The starting design is a helical minibinder of 74 residues that sits with its first two helices against ribosomal RNA small subunit methyltransferase J from Chromatiales. All structures and outcomes here are computed rather than measured, and real binding may differ.

Target sequence: MAIGQLAVASLPVVACRPEVDGAAAGRLQAFVATWGLDWVEAPGESPARFTLVIDQGRIGLIPPRDRPDLGSLPLVIDFADDPRFARPLARKDALARATGWKGGYRPPVVDLTTGLGRDAWALASGGCEVTAVERHPVVWLLLTDAIERAAEDPALAAIAARIEPVFGDVLGAEPPALHASEETVWYLDPMFPERKKSALVKKPMRIFHQLVGEDPDAAALFAWARTQPGARWVVKRSPGAPTIDATTPDIDYRSGRLRFDVYLG

Starting binder sequence: SKRRLSPSELKRYRFQFADLEDNAEDFQEKKRSGEATDDDRRKLQRLYDRILRKFGGSPEADDDLREIKEYMDQ

In silico complex, binder last:
């Protein structure tokens, strides 16, 4: 048994038994079996660990009771009825410009750090085909549950159909197969310490940051992406952050508290 | 005479020249509003120089690059 496999199998997460059947319950049961998680009968029973639950037919993640600063409400990825997604991403928005939208053209995007899937969803809402890569098994579960629910919703199904979630770590021992071409846009939103520590960060993102921890090596991920075929590479940064490596971006776009560094092929 | 761009080079040029057009227009809007900085000018010039170095000296690009440079310098 490889040391890396053992570390992945040691998730700080338990699962609360579903009270009702359904698609989310089935996905949770399969996940528990695959990853060997402990079952509990109520969320507070393991006070130091996160608890996976079914919340109104959705998979959610409740923070540890030992972390009352994170609250008691479940983190749920849900693209329906979310004000952040009330309108599709538009051509003039900084993310759209950074990823190279021109006229009606919407490029294929590989989101190497998809996380909660917010940028992947935004890009897909505007028409991009998006490959959404996630290496954390729990985040992957929350994301795929959300995409499957969106696929069942007639208002969201077309957007969900443009997102292909891919589980894996491109820097890992068994990297996922990714399809790339000279048209591909590579997108990275690496987690950085300043954003994680901000008092202005909302509770869902704080729960996510606590679960995932630090990004292992964003510069290595970028270097790997630059060896791949593609039209452009886009790195999301806070406005004052250094560039991801010593290379000067060809373009940057700024919007509020965000900067997008663009490297052309 | 002048070198021609291959079909794949021409496609790449057209997308990158569109980037240059968008960024030149952004700069001119900032100039008209009094918000343009020296850093804005340097970044635009750097993008222009990169595209000129990569695609200049070709009949597909030369007129475009001359015209956009005149626009950038207004």
């Amino acid at each position: 048994m490889a040391i890396g496999q053992l570390a992945v199998a040691s998730l700080p997460v338990v699962a609360c038994r579903p009270e009702v059947d359904g698609a989310a319950a089935g996905r949770l049961q399969a996940f528990v079996a695959t990853w060997g998680l402990d079952w509990v009968e109520a969320p507070g029973e393991s006070p130091a660990r996160f608890t996976l639950v079914i919340d109104q037919g959705r998979i959610g993640l409740i923070p540890p009771r030992d972390r009352p600063d994170l609250g008691s409400l479940p983190l749920v990825i849900d693209f329906a009825d979310d004000p952040r997604f009330a309108r599709p991403l538009a051509r003039k928005d900084a993310l759209a410009r950074a990823t190279g939208w021109k006229g009606g053209y919407r490029p294929p995007v590989v989101d190497l750090t998809t996380g909660l899937g917010r940028d992947a969803w935004a890009l897909a809402s505007g028409g991009c085909e998006v490959t959404a890569v996630e290496r954390h098994p729990v985040v992957w579960l929350l994301l795929t549950d959300a995409i499957e629910r969106a696929a069942e919703d007639p208002a969201l199904a077309a957007i969900a159909a443009r997102i292909e979630p891919v589980f894996g770590d491109v820097l890992g021992a068994e990297p996922p197969a990714l399809h790339a071409s000279e048209e591909t846009v590579w997108y990275l939103d690496p987690m950085f310490p300043e954003r994680k520590k901000s008092a202005l960060v909302k509770k869902p993102m704080r729960i996510f940051h606590q679960l995932v921890g630090e990004d292992p090596d964003a510069a290595a991920l970028f270097a790997w992406a630059r060896t791949q075929p593609g039209a452009r590479w886009v790195v999301k940064r806070s406005p004052g952050a250094p560039t991801i490596d010593a290379t000067t971006p060809d373009i940057d776009y700024r919007s509020g508290r965000l900067r997008f560094d663009v490297y052309l092929g | 005479s002048k070198r021609r761009l291959s079909p794949s080079e021409l496609k790449r040029y057209r997308f990158q020249f569109a980037d240059l057009e968008d960024n030149a227009e952004d700069f001119q809007e900032k100039k008209r509003s009094g918000e343009a900085t020296d850093d804005d000018r340097r970044k635009l010039q750097r993008l222009y120089d990169r595209i000129l170095r990569k695609f200049g000296g070709s009949p597909e690009a030369d007129d475009d690059l001359r015209e956009i440079k005149e626009y950038m310098d207004q």

On binder helix 1, Asp19, Asp22 and Asp26 face a basic patch formed by target Arg97, Lys102 and Arg232. Earlier in that helix, Phe15 rests on target Lys102 and Tyr105, while Lys11 and Arg12 pair with target Glu183 and Glu182. Helix 2 lays Lys43, Leu47 and Arg50 along the target strand running from Asp250 to Arg254.

## Step 1: Asp63Glu and Gln74Arg

Binder Asp63 lies in helix 3 and Gln74 ends the chain, neither in lasting contact with the target. Together, the substitutions are classed as enhancing predicted affinity.

The new side chains also make no lasting contact, so the interface does not explain the gain. Both are carried forward, and this variant becomes the current lead.

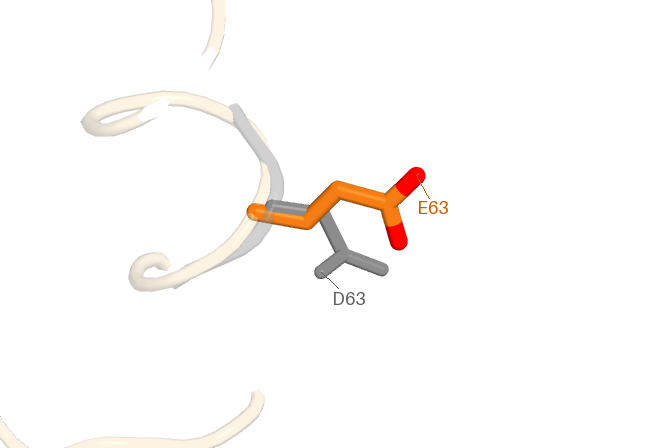
Asp63Glu, with no target residue near enough to draw; close-ups show the old side chain in gray, the new in orange and target residues in blue. Here and below, any dashes link polar atoms that lie close in one sampled model; the discussion ignores those that don't recur across predictions.

## Step 2: Arg12Lys and Arg50Leu

Binder Arg12 forms a salt bridge with target Glu182. Binder Arg50 forms one with target Asp250 and hydrogen-bonds to the backbone of Leu264 and Gly265. Modelled with the target, the variant seems to bind about as well as the current lead.

Lys12 rests on target Gly265 and Leu50 on target Asp250, without those polar bonds. Their net worth may be modest, perhaps because water competes for the same groups. Neither substitution is kept.

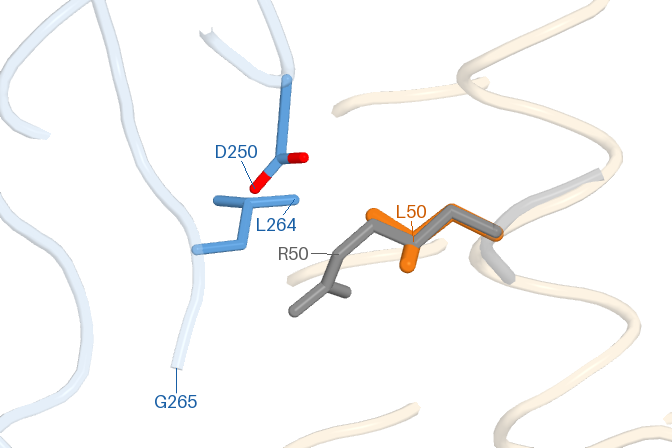
Arg50Leu beside target Asp250, Leu264 and Gly265.

## Step 3: Asp19Glu and Arg46Tyr

Binder Asp19 bridges target Lys102 and Arg232 and lies against Ile251, while Arg46, on binder helix 2, touches target Thr248. With both substitutions in place, the binder is predicted to fall far short of the current lead.

Glu19 keeps target Arg232 but trades Lys102 for a hydrogen bond to Tyr253. Tyr46 still meets target Thr248, and binder Arg50 loses its hold on target Leu264. The longer acid may fit poorly between the two positive charges, though either substitution could contribute.

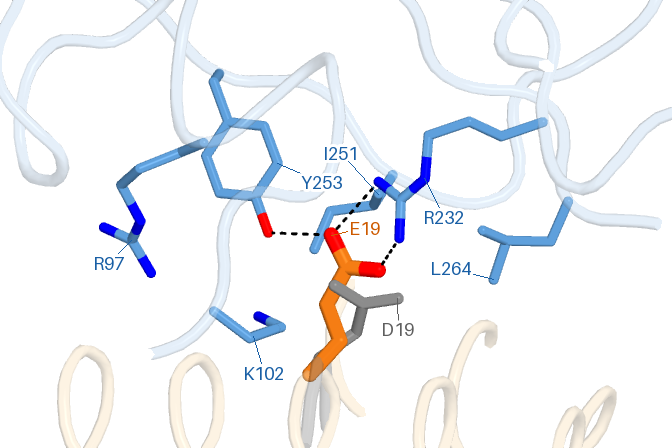
Asp19Glu among target Lys102, Arg232, Ile251 and Tyr253.

## Step 4: Gln16Leu and Arg46Asn

Binder Gln16 lies against target Leu264 and hydrogen-bonds to the backbone of Gly265, and binder Arg46 touches target Thr248. The pair is classed as sharply reducing predicted affinity.

The variant cannot be placed reliably on the target, leaving its contacts unknown. Leucine cannot supply glutamine's side-chain hydrogen bond, a plausible cost, but its effect is inseparable from that of Asn46.

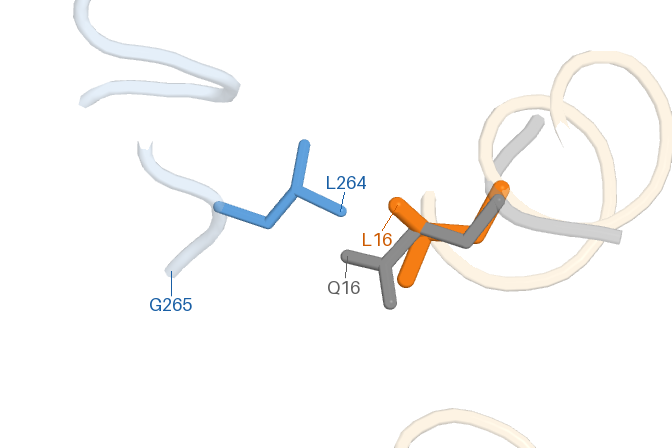
Gln16Leu near target Leu264 and Gly265.

## Step 5: Asp22Glu

Binder Asp22, on helix 1, forms a salt bridge with Lys102 in a target loop. Modelled in the complex, the Asp22Glu variant appears to be a stronger binder.

Glu22 keeps the salt bridge and also packs against the lysine. Since the charge is unchanged, the benefit probably comes from the reach and surface of the extra methylene. Glu22 joins the current lead.

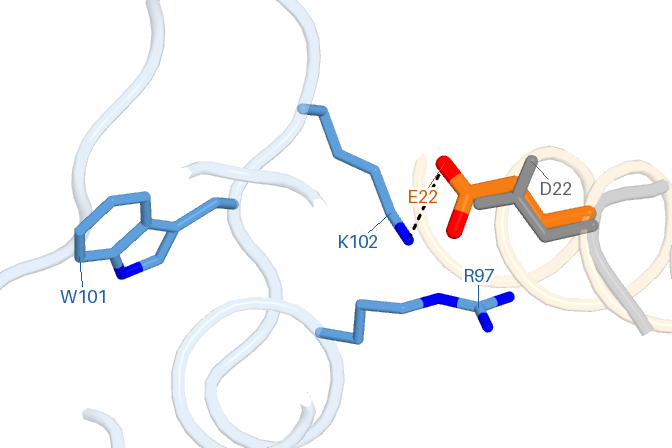
Asp22Glu beside target Arg97, Trp101 and Lys102.

## Step 6: Glu22Tyr and Asp26Glu

Binder Glu22 pairs with target Lys102, and Asp26, a helical turn further on, with target Arg97. With both replaced, the binder is expected to underperform the current lead by a wide margin.

Tyr22 lies against target Arg97 and Tyr253, while Glu26 finds no stable partner. Binder Asp19 gains a hydrogen bond to target Tyr253 but releases Lys102. The ring's packing probably cannot repay the salt bridges lost across the basic patch.

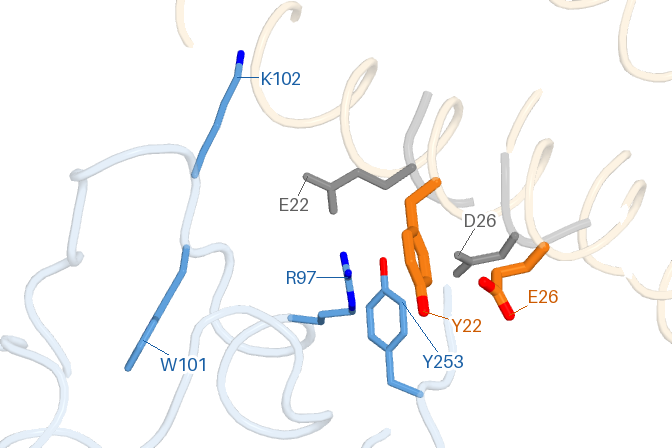
Glu22Tyr and Asp26Glu with target Arg97, Trp101, Lys102 and Tyr253.

## Step 7: Ser8Arg and Glu22Asp

Binder Ser8, early in helix 1, has no regular partner, whereas Glu22 both touches and pairs with target Lys102. The prediction classes this combination as affinity-reducing.

Arg8 gains a salt bridge to target Glu182. Asp22 retains its bridge to target Lys102 but loses the packing. This reverses step 5, so the shorter acid is the likely cost, and the added ion pair does not appear to offset it.

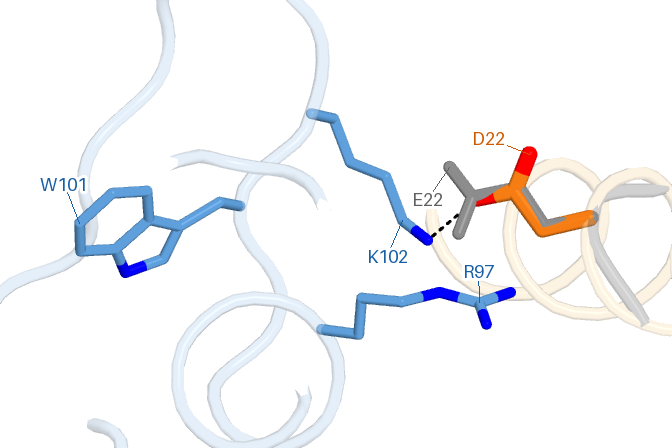
Glu22Asp beside target Arg97, Trp101 and Lys102.

## Step 8: Asp19Trp and Asp26Thr

Binder Asp19 pairs with target Lys102 and Arg232, and binder Asp26 with target Arg97. Modelled with the target, the variant looks like a far weaker binder.

No dependable binding arrangement emerges. Removing both acids and pushing a bulky indole toward charged side chains probably spoils both charge matching and fit.

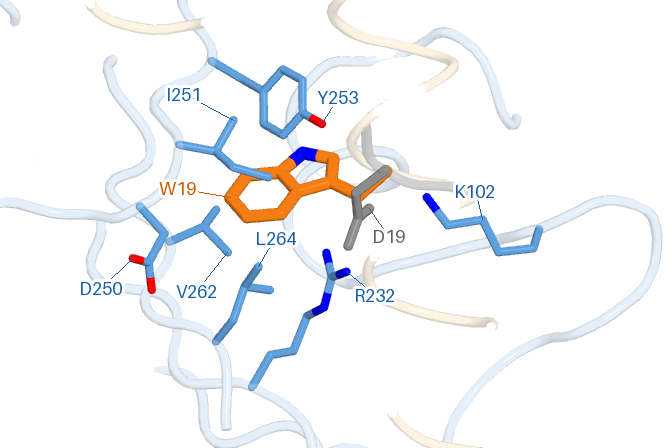
Asp19Trp, laid onto the earlier design's pose, among target Lys102, Arg232, Ile251 and Tyr253.

## Step 9: Asp19Ser and Asp26Trp

The same binder aspartates, paired with the target's basic patch, now give way to a small residue at 19 and a large one at 26. With these in place, predicted binding falls far below that of the current lead.

Ser19 hydrogen-bonds to target Arg232, and Trp26 only grazes target Arg97. Binder Phe15 shifts from target Lys102 toward Gly100, Ala231 and Arg232. A neutral hydroxyl seems a poor substitute for a carboxylate between two cations, although the tryptophan may share the blame.

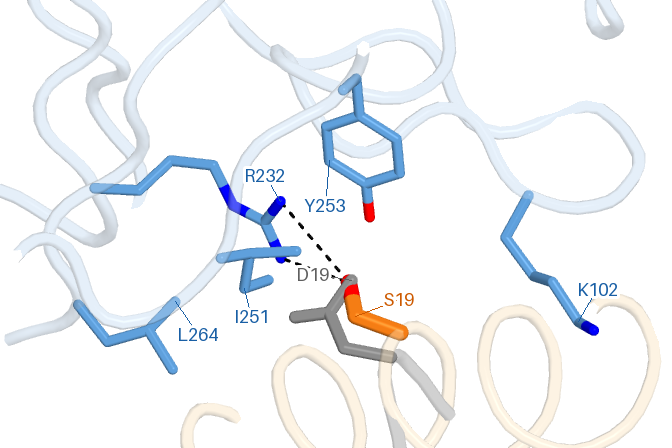
Asp19Ser among target Lys102, Arg232 and Ile251.

## Step 10: Asp26Leu and Glu67Lys

Binder Asp26 forms a salt bridge with target Arg97, while Glu67, on binder helix 3, has no persistent target contact. The pair is classed as affinity-enhancing in the prediction.

Leu26 settles against target Arg97 and Tyr253. Binder Glu22 gives up its packing on target Lys102 but keeps that salt bridge, adding another to Arg97 and a hydrogen bond to Tyr253. Leucine plausibly adds nonpolar contact while glutamate takes over the charge pairing. Lys67 has no lasting partner, though its contribution cannot be excluded. Both substitutions enter the current lead.

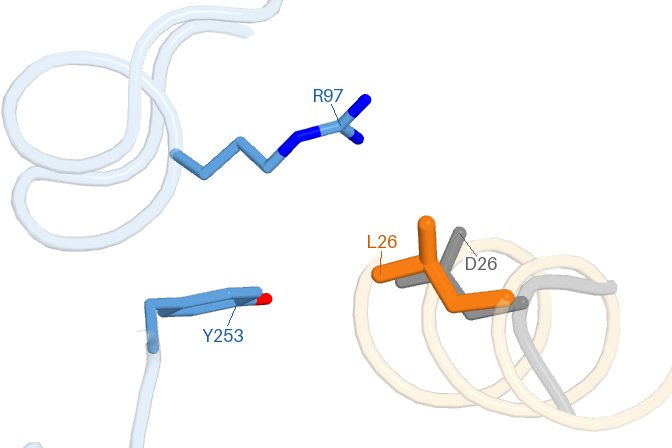
Asp26Leu beside target Arg97 and Tyr253.

## Step 11: Leu26Glu and Arg46Asn

Binder Leu26 rests on target Arg97 and Tyr253, and binder Arg46 now just brushes target Thr248 and Pro249. In the modelled complex, the variant seems a weaker binder.

Glu26 pairs with target Arg97, but binder Glu22 loses both that arginine and target Tyr253. Asn46 makes no sustained contact. An acid at 26 may compete with Glu22 for the same partner.

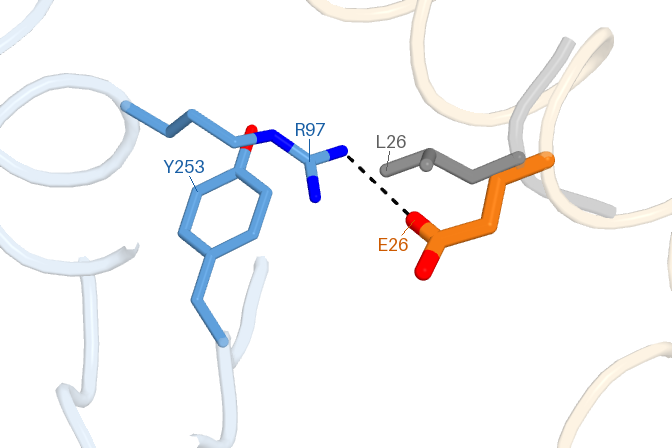
Leu26Glu beside target Arg97 and Tyr253.

## Step 12: Asp19Glu

Binder Asp19, which spans target Lys102 and Arg232 and touches Ile251, is now changed alone. With Asp19Glu in place, the binder is predicted to underperform the current lead greatly.

As in step 3, Glu19 binds target Arg232 and Tyr253 but misses Lys102 and Ile251. Binder Glu22 also loses its bridge to that lysine. The extra methylene that helps at 22 apparently misplaces the carboxylate at 19.

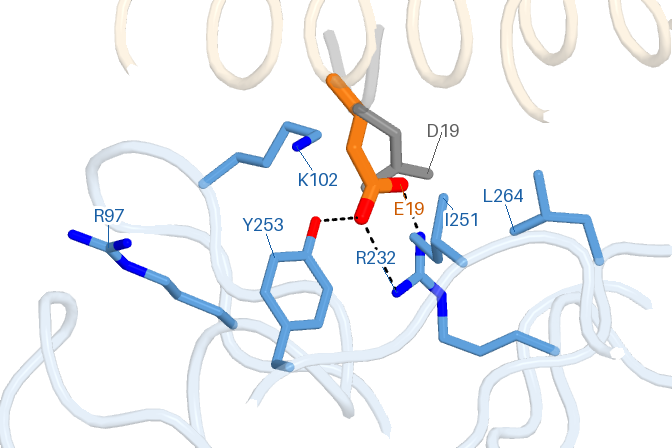
Asp19Glu among target Arg97, Lys102, Arg232 and Tyr253.

## Step 13: Leu26Phe

An aromatic ring replaces binder Leu26, which lies against target Arg97 and Tyr253. The substitution is classed as reducing computed affinity.

Phe26 touches the same residues, but binder Glu22 loses its packing and salt bridge with target Arg97. The larger, more rigid side chain may disturb the neighbouring ion pair.

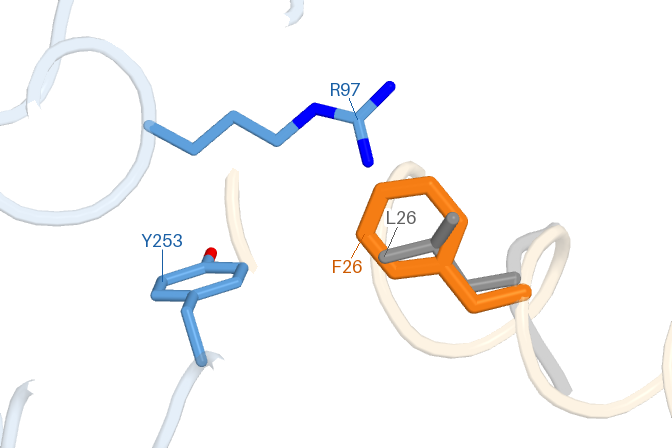
Leu26Phe beside target Arg97 and Tyr253.

## Step 14: Leu47Val

Binder Leu47, on helix 2, makes a hydrophobic contact with Ile251 on the target strand. Modelled with the target, the Leu47Val variant appears to bind more weakly.

Val47 only skims target Asp250 and Ile251. It is probably too short to pack well here, and its beta branching is also less suited to a helix.

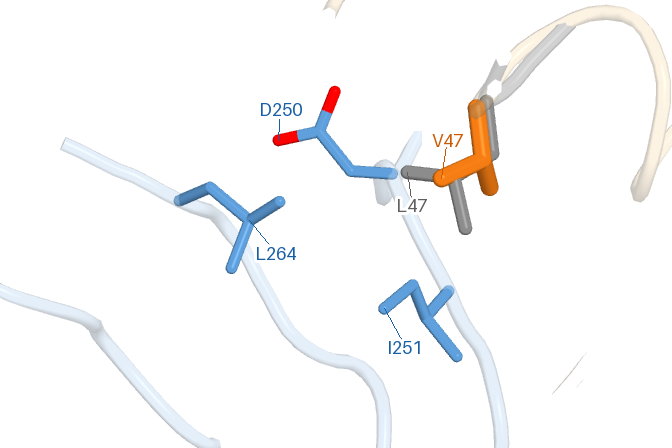
Leu47Val near target Asp250, Ile251 and Leu264.

## Step 15: Leu26Ser and Leu47Phe

Binder Leu26 contacts target Arg97 and Tyr253, and binder Leu47 contacts target Ile251. With both replaced, the binder is expected to trail the current lead.

Ser26 scarcely reaches target Arg97, and binder Glu22 no longer packs against it. Phe47 touches target Leu264 as well as Ile251. Lost packing around 26 may outweigh this broader contact, but the phenylalanine's own effect is unresolved.

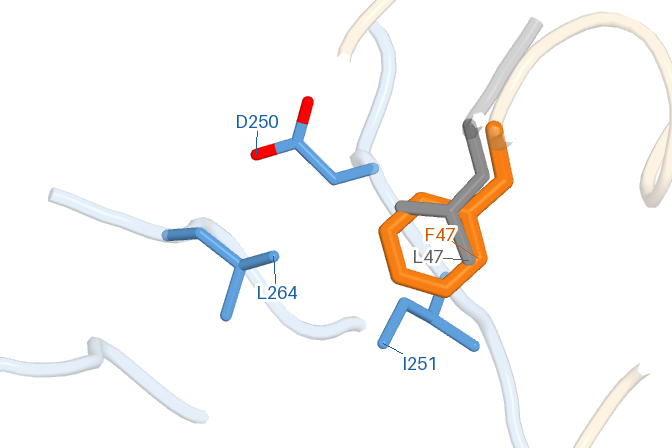
Leu47Phe near target Asp250, Ile251 and Leu264.

## Step 16: Lys11Asn and Ala18Asp

On binder helix 1, Lys11 pairs with target Glu183 and Ala18 sits against target Lys102. The combination is classed as lowering predicted affinity.

Asn11 loses the contact. Asp18 touches target Lys102 without forming a salt bridge, and binder Glu22 loses its own bridge to that lysine. Either missing ion pair could account for the decline.

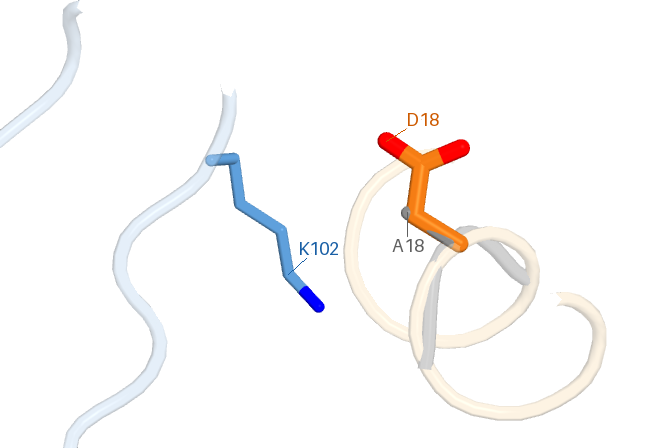
Ala18Asp beside target Lys102.

## Step 17: Glu22Asp and Lys43Gln

Binder Glu22 links target Arg97, Lys102 and Tyr253. Binder Lys43 pairs with target Asp252 but lies near the like charge of Arg254. Modelled in the complex, the variant is seemingly a weaker binder.

Asp22 holds only target Lys102, and Gln43 makes marginal contact with target Asp252. Any relief from repulsion appears too small to repay the lost bonds.

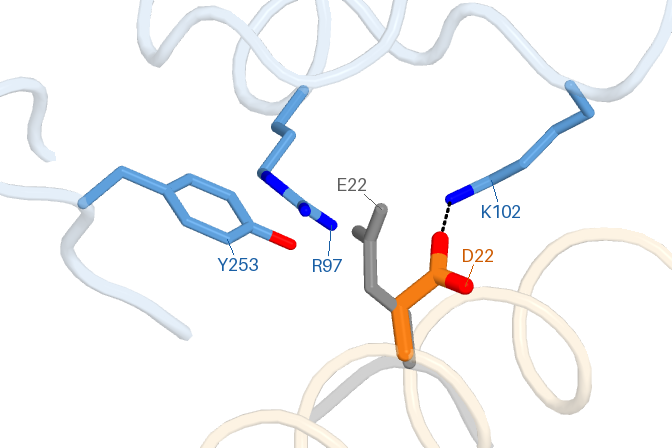
Glu22Asp with target Arg97, Lys102 and Tyr253.

## The resulting design

The best design is the lead from step 10, carrying Asp22Glu, Asp26Leu, Asp63Glu, Glu67Lys and Gln74Arg. It is predicted to bind far better than the starting design, with a confidently modelled interface.

Final binder sequence: SKRRLSPSELKRYRFQFADLEENAELFQEKKRSGEATDDDRRKLQRLYDRILRKFGGSPEADEDLRKIKEYMDR

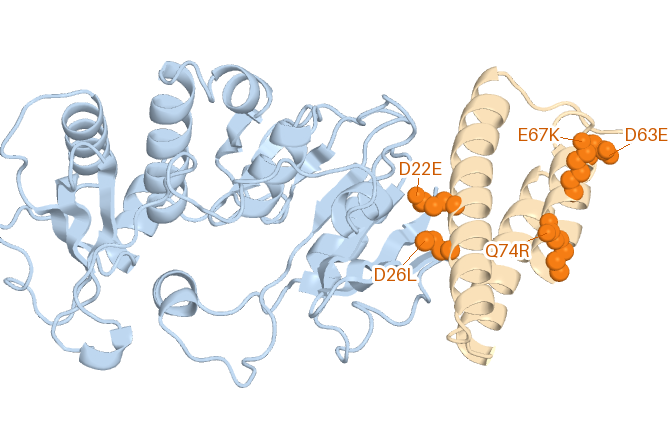
The final complex, with the target in pale blue, the binder in pale orange and side chains that differ from the start as orange spheres.

The predictions favor acids of well-matched length against the target's basic patch: a short aspartate at binder position 19, between target Lys102 and Arg232, and a longer glutamate at 22, reaching target Arg97, Lys102 and Tyr253. They also favor medium-sized aliphatic side chains, with leucine at 26 against target Arg97 and Tyr253, and leucine at 47 against target Ile251.

Around this core, the favored binder retains Lys11, Gln16, Ala18, Lys43 and Arg46, although the evidence for each comes from paired substitutions. Its Phe15 and Asn23 contact the target but are untested, while Arg12 and Arg50 tolerate joint replacement by lysine and leucine.

The predictions argue against lengthening or replacing the acid at 19, shortening the side chains at 22 or 47, and placing an aromatic ring or another acid at 26. They also disfavor new contacts that come at the expense of the salt bridges made by binder Asp19 and Glu22.